# Reading the interface between a minibinder and SseA

On SseA, a 3-mercaptopyruvate sulfurtransferase from Bacillales, the binder covers an exposed strand edge and a neighboring hydrophobic patch bordered by tryptophans and charged residues. The 63-residue minibinder lays its N-terminal loop along the strand and two helices across the patch.

Target sequence: MQDVQQASASGSVVLIDSRYARRYAGLEEPIDAKAGHIPGAVNYFWKDVLNADGRWSGVDALEERFVKLGKDDAIIVYCGSGVSACPNVIALEEAGYTNVKLYSGSWSDWISYEENAVAIGNAEAHKDV

Starting binder: MKYEKMSREELRDFIDREKRAFNRVYNKARKDKDISERIREYLIKQAANFDAISEIFAEVMSR

In silico complex, binder last:
Amino acid sequence: MQDVQQASASGSVVLIDSRYARRYAGLEEPIDAKAGHIPGAVNYFWKDVLNADGRWSGVDALEERFVKLGKDDAIIVYCGSGVSACPNVIALEEAGYTNVKLYSGSWSDWISYEENAVAIGNAEAHKDV
Amino acid sequence: MKYEKMSREELRDFIDREKRAFNRVYNKARKDKDISERIREYLIKQAANFDAISEIFAEVMSR
């Protein structure tokens, strides 16, 4: 059994929040009861897998996008409800990341548990990317 | 709070299932004259996002 709460607490897993940066930061929340992100999660907005023409990016661009992540890192990807995380899962796999999994319940599931902490702001390690 | 590895086909099927569920909600909401403008705008944005994600996966699956 694999549980995101245990993965988050361990610090040994990279959590990727695929949502728009303002939702990640806690500045905007159009639908969910709580704003913010899973503690420790880094933000990779799902639309950024597309180039300026709105087409799927090439492998070189995807590799550069994810360069701060280790290729063998255990990675869990989420969004609001699971669907928009899917482009990031594929993009990571095309860029050569081999241990990528989906938290399909995503933010809406995470916040449904009172004991789960939330984080706000842009202060996670990925901001140098 | 489960996470799992999913193949491209499993991801496509998940997206399709969620899109069908969303479309049922969206079609009811379009007929509801009392829905707030904020919720209406959110639903329109979500519909566009589902279309974009479906197009991404159609392109990815064809390669």
């Amino acid at each position: 059994m694999q549980d995101v709460q245990q993965a988050s607490a361990s610090g040994s897993v990279v959590l990727i929040d695929s949502r728009y940066a303002r939702r990640y930061a806690g500045l905007e929340e159009p639908i969910d009861a709580k704003a913010g992100h899973i503690p420790g999660a880094v933000n990779y907005f799902w639309k950024d897998v597309l180039n300026a023409d709105g087409r799927w990016s090439g492998v070189d661009a995807l590799e550069e996008r994810f360069v701060k992540l280790g290729k063998d890192d255990a990675i869990i990807v989420y969004c609001g409800s699971g669907v928009s995380a899917c482009p990031n899962v594929i993009a990571l796999e095309e860029a050569g990341y081999t241990n990528v999994k989906l938290y399909s319940g995503s933010w809406s599931d995470w916040i449904s548990y009172e004991e789960n902490a939330v984080a706000i702001g842009n202060a996670e390690a990925h901001k140098d990317v | 709070m489960k996470y799992e590895k999913m193949s491209r086909e499993e991801l496509r099927d998940f997206i399709d299932r969620e899109k069908r569920a969303f479309n049922r909600v969206y079609n009811k909401a379009r007929k509801d004259k009392d829905i707030s403008e904020r919720i209406r705008e959110y639903l329109i944005k979500q519909a566009a996002n589902f279309d974009a994600i479906s197009e991404i996966f159609a392109e990815v699956m064809s390669r």

Every structure and binding outcome here comes from computational prediction, not measurement. Each round makes substitutions in the parent, the best design so far.

## The N-terminal loop and the charged rim

In round 1, K5W+R8W is predicted to compromise affinity severely. In the parent, K5 forms a salt bridge with target E93 and rests on K101, while R8 pairs with target E94 and touches I90. Tryptophans remove both charges and add bulk, which may be the problem, but the variant has no reliable pose to inspect.

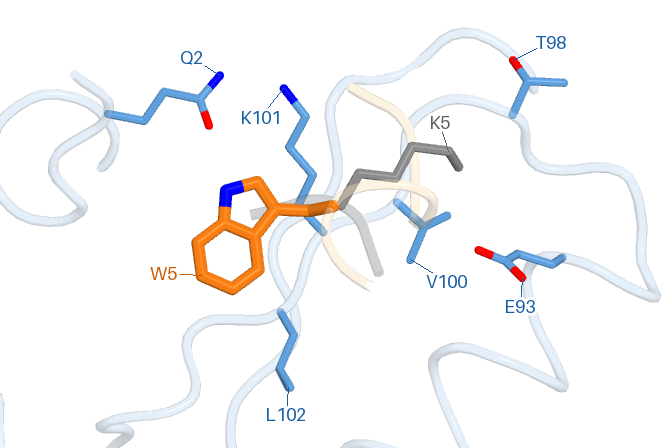
K5W laid onto the parent's pose near target E93 and K101, with the old side chain gray, the new one orange and target residues blue. In every panel, a dashed line is a polar contact in that particular model; only those that persist from model to model count as bonds in the text.

Round 2 brings Y3N+E4Y, and this variant is expected to bind far worse. The parent's Y3 spans target Q2, D3, V4, I76, K101 and Y103; asparagine gives up Q2, D3 and V4. Binder position 4 keeps its backbone hydrogen bond to target L102, so the lost ring at position 3 is the likelier cause.

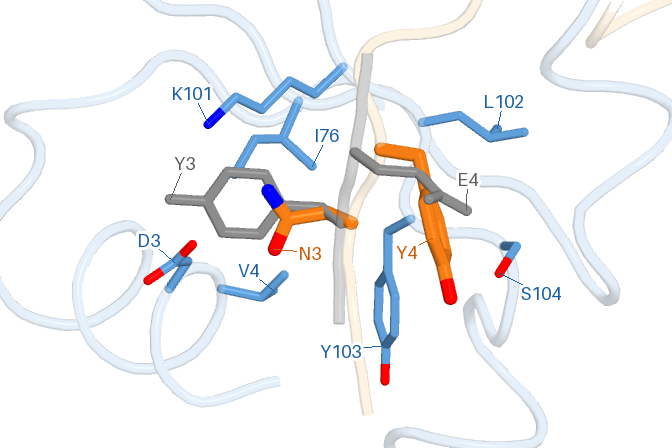
Y3N+E4Y beside target I76, K101, L102 and Y103.

In round 3, K2Y+N49S+E59Y+R63N is modelled to bind about as strongly as the parent. The new tyrosines settle against target Q2 and W56, and serine still meets target W46, but the salt bridge from binder R63 to target E94 disappears. Gains and losses may cancel, or each may matter little. The parent stays.

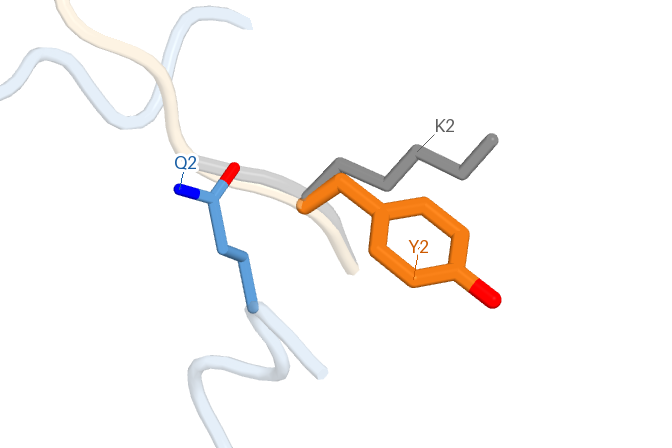
K2Y next to target Q2.

## The hydrophobic patch and the strand edge

Relative to the parent, E4L+I56Y in round 4 is predicted to strongly disfavor complex formation. Binder E4 bonds to target L102 through its backbone, and I56 nestles among target W46, L50, W56 and P87. Tyrosine may be too large for that space, though no dependable pose emerges to confirm it.

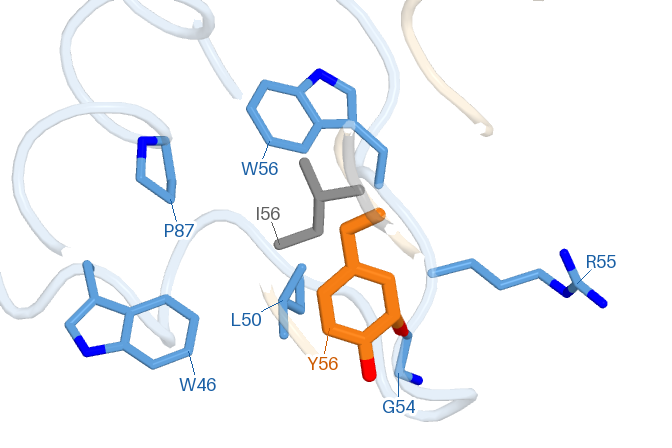
I56Y among target W46, L50, W56 and P87.

What Y3N+K5D+F14S+E59Y produces in round 5 is far weaker predicted binding, again with an uncertain pose. The parent's F14 covers target G82, V83, C86, L102 and S104, more than serine could plausibly reach. The binder also loses its Y3 ring, and its new aspartate could repel target E93.

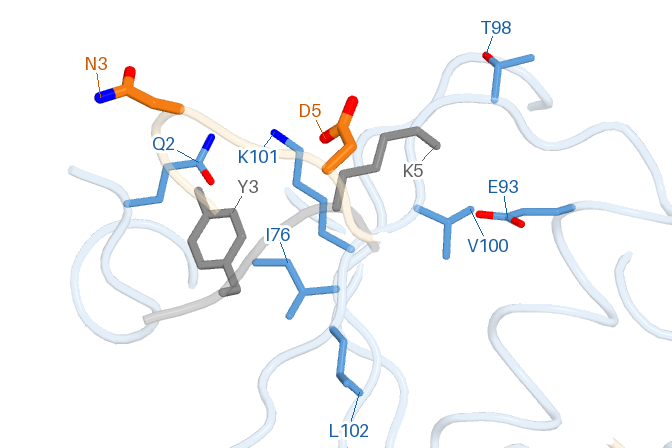
Y3N+K5D laid onto the parent's pose near target I76, E93 and K101.

In round 6, the K5P+I15M form is computed to perform far worse than the parent. Proline stays against target K101 but loses the salt bridge to E93. Methionine touches target V83, whereas isoleucine also reaches C86. Either loss could matter, as could proline's constraint on the loop backbone.

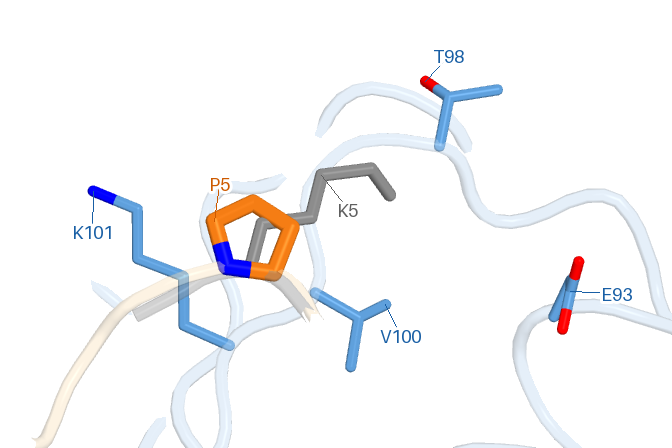
K5P near target E93 and K101.

## The N-terminal tip and the second helix

In round 7, M1Q+Y3E+F50E+R63G is predicted to cut affinity sharply. The binder adopts a different pose, in which its positions 1, 3 and 63 make no lasting contact. Binder position 50 trades packing against target V83 for a hydrogen bond to S81. Putting charges in place of aromatic rings probably undermines the original fit.

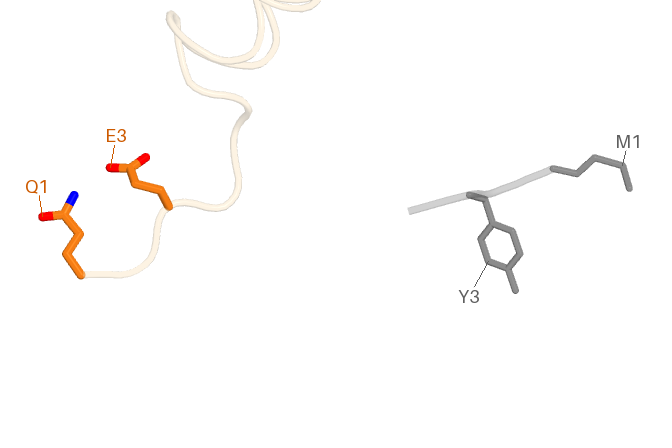
M1Q+Y3E, with the old binder laid onto the new pose and no target residue near enough to draw.

Round 8 brings M1S+I39R, a variant expected to bind better. Binder M1 spreads over target residues including V4, Y103, W110 and Y113. Serine covers less, but keeps the backbone bond to target V4 and adds hydrogen bonds to Y103 and D109. Binder I39 only grazes target I31, and arginine finds no stable partner, so the new hydrogen bonds are a plausible, unproven explanation. This variant becomes the parent.

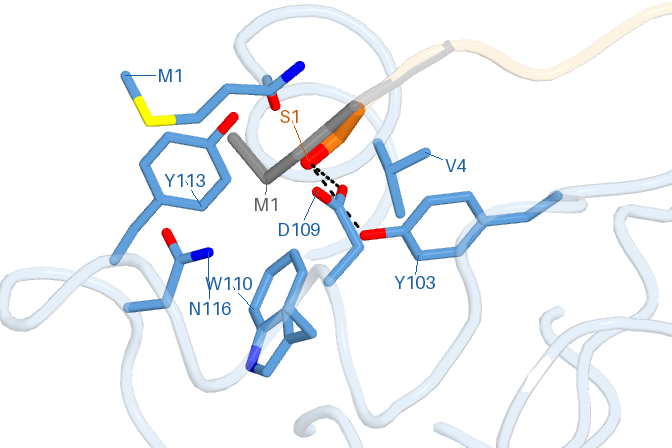
M1S near target V4, Y103 and D109.

In round 9, S1I+F57V is modelled to bind much less strongly than the parent. Isoleucine makes packing contacts but forfeits serine's hydrogen bonds. Binder F57 lies across target C86, P87 and I90, whereas valine scarcely reaches I90, and binder R8 also loses touch with that residue. A gap over the hydrophobic patch may compound the loss at the tip.

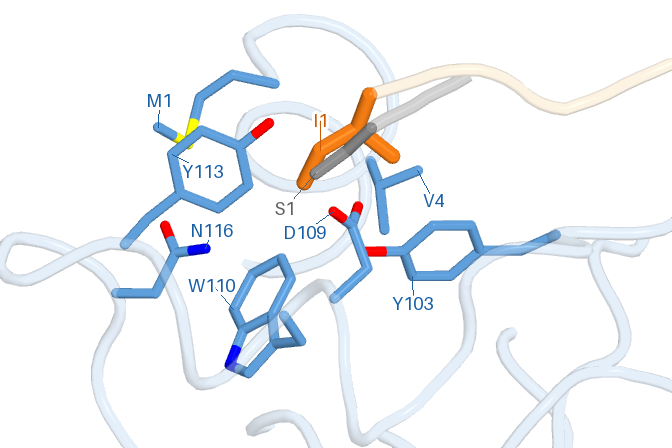
S1I near target M1, V4, Y103 and W110.

Relative to the parent, K2N+A52I in round 10 is predicted to favor complex formation. Binder K2 merely brushes the surface, while asparagine sits against target D3 and Y103 and hydrogen-bonds to the V4 backbone, although binder S1 loses its packing. Isoleucine meets target W46 as alanine does, perhaps burying more of the ring. Both substitutions are carried forward.

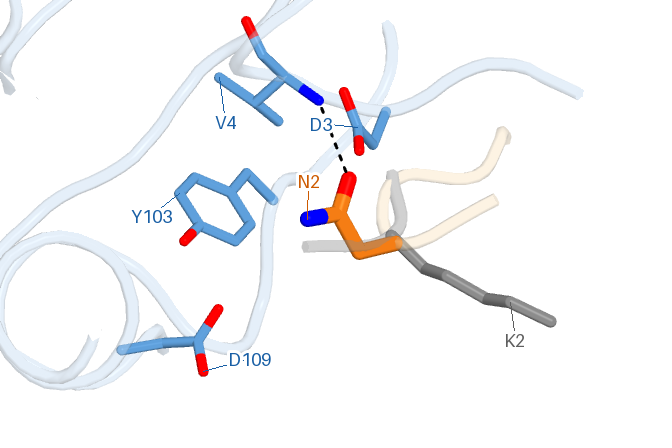
K2N beside target D3, V4 and Y103.

## The edges of the helical interface

What R8I+R63N produces in round 11 is essentially unaltered predicted binding, and the parent is kept. Both arginines give up their salt bridges to target E94, while isoleucine preserves the contact with target I90. These bridges appear dispensable, suggesting that round 1 reflects the loss of binder K5 or the bulk of tryptophan.

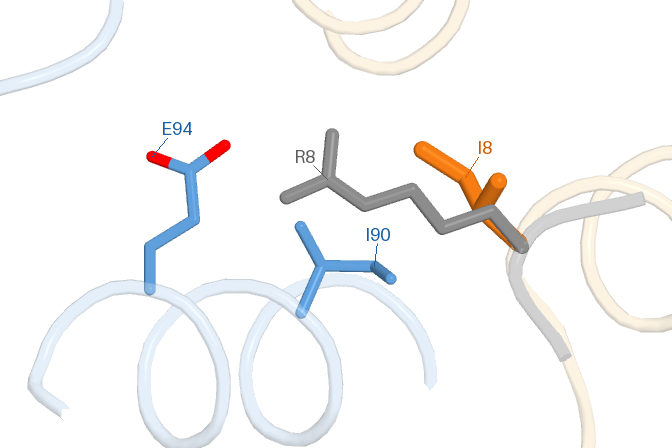
R8I beside target I90 and E94.

In round 12, the I15V+E41D+N49D+E59H form is computed to perform better than the parent. Binder D49 stays on target W46 and turns a hydrogen bond with K47 into a salt bridge. Histidine leans on target W56, which glutamate hardly reaches. Valine retains target V83 and C86, and binder position 41 has no persistent contact either way. The charge pair and ring contact may explain the gain, but neither is tested alone. All four substitutions enter the parent.

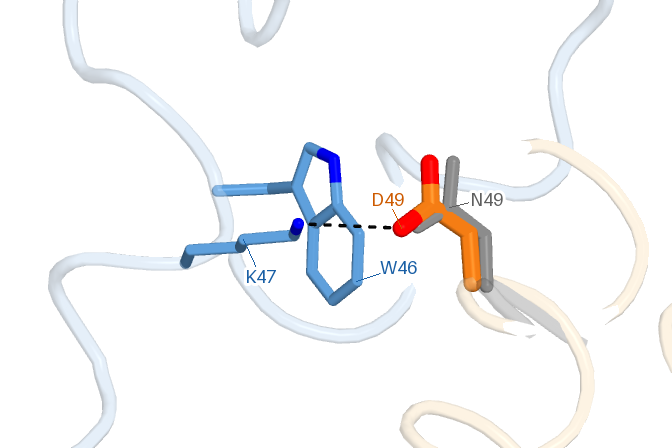
N49D beside target W46 and K47.

## The aromatic contacts and their neighbors

In round 13, Y3R+L11A+F14Y+H59V is predicted to compromise affinity greatly. Arginine loses the broad packing of binder Y3 and takes over from binder E4 in bonding to the target L102 backbone, suggesting that the loop slips by one residue. Binder L11 contacts target C86, V89 and I90, but alanine only skims I90. Tyrosine loses target G82 and S104, and valine retreats from target W56, so the blame cannot be assigned to one site.

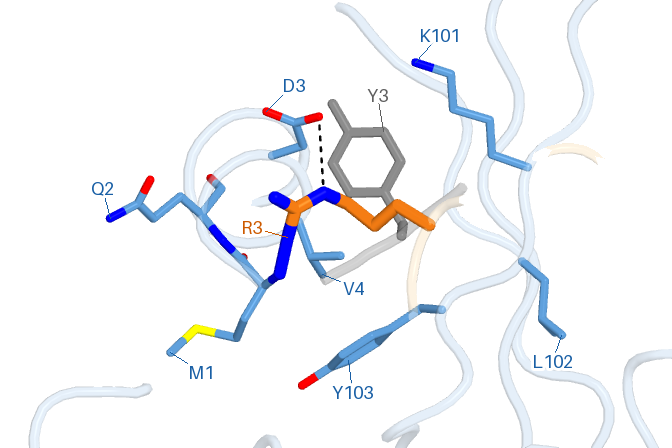
Y3R near target Q2, D3, K101 and L102.

Round 14 brings E4H+D49I, which is expected to bind about the same and is not adopted. Histidine keeps the bond to target L102, as suits a backbone interaction. Isoleucine remains on target W46 without the salt bridge to K47, which cautions against crediting that bridge alone for round 12.

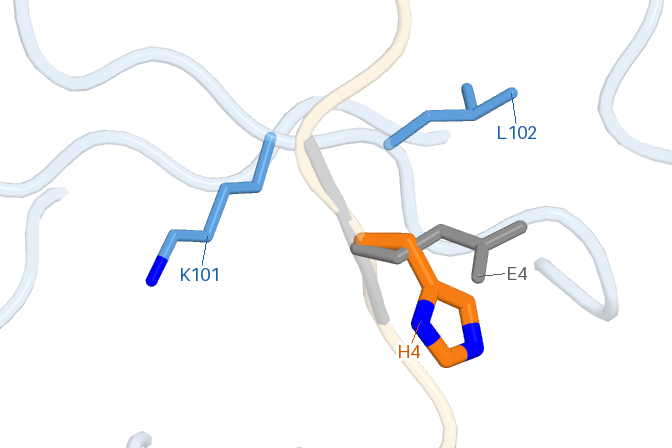
E4H beside target K101 and L102.

In round 15, K5Q+F14Y+Y42M+V60H is modelled to bind less strongly than the parent. Glutamine loses the salt bridge to target E93. Tyrosine gains a hydrogen bond to the target S81 backbone but leaves S104, and methionine touches target P30 as well as I31. Histidine adds a hydrogen bond to target E94 as binder R63 loses its bridge there. The new hydrogen bonds may not repay the lost charge pairing or the cost of burying polar groups.

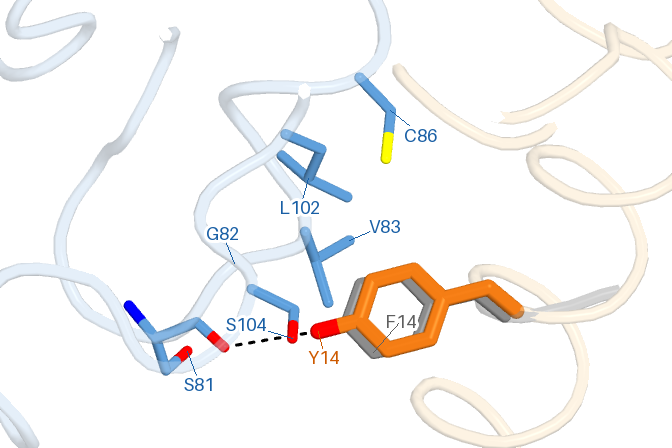
F14Y near target S81, V83, C86 and S104.

Relative to the parent, Y3T+D49L+F50M+I53V in round 16 is predicted to disfavor complex formation. Threonine hydrogen-bonds to target D3 but loses Q2 and V4, while binder N2 and K5 lose their bonds to target V4 and E93, respectively. Leucine gives up target K47 and picks up S84, which valine releases; methionine stays on target V83. The loosened loop hints that binder Y3 also positions its neighbors.

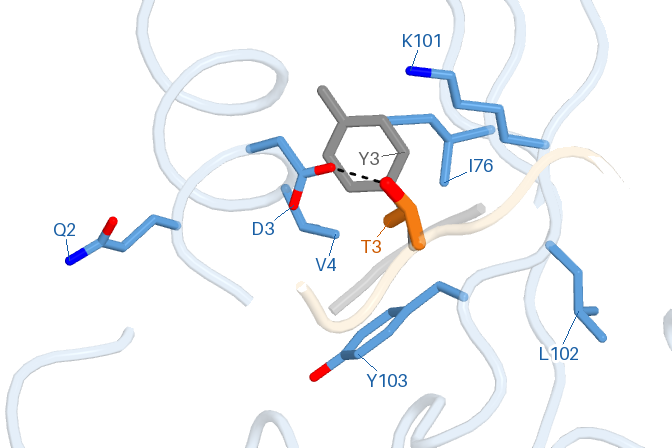
Y3T among target D3, I76, K101 and Y103.

## The whole interface

The best design is the round 12 variant, carrying M1S+K2N+I15V+I39R+E41D+N49D+A52I+E59H. It is predicted to bind far better than the starting design, with a confidently modelled interface.

Final binder: SNYEKMSREELRDFVDREKRAFNRVYNKARKDKDISERRRDYLIKQAADFDIISEIFAHVMSR

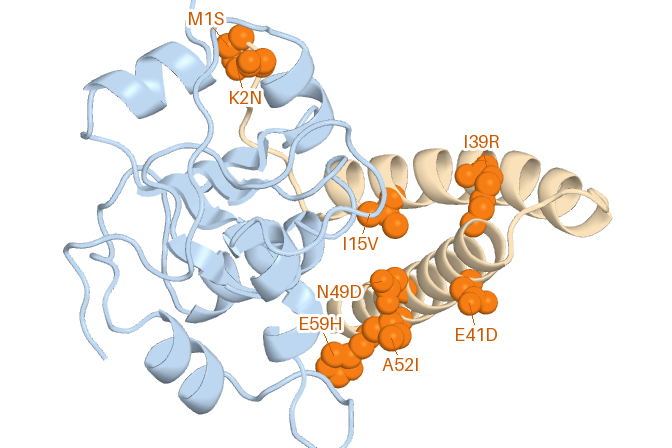
The final complex, with the target pale blue, the binder pale orange and side chains that differ from the start as orange spheres.

Along the strand edge, the predictions favor small polar residues at binder positions 1 and 2, tyrosine at 3, and lysine at 5 facing target E93. Binder position 4 works through its backbone.

Over the patch around target V83, C86, P87 and I90, they favor hydrophobic binder residues: L11, F14, V15, F50, I53, I56, F57 and V60. At the margins, the best design places I52 and D49 against target W46 and H59 against target W56, while binder positions 8, 49 and 63 tolerate losing their charges.

Most of these preferences are inferred from grouped substitutions. With that caution, the predictions argue against removing the binder's Y3 ring or K5 charge, shrinking its central hydrophobic side chains or making them polar, and placing a bulky ring at its position 56.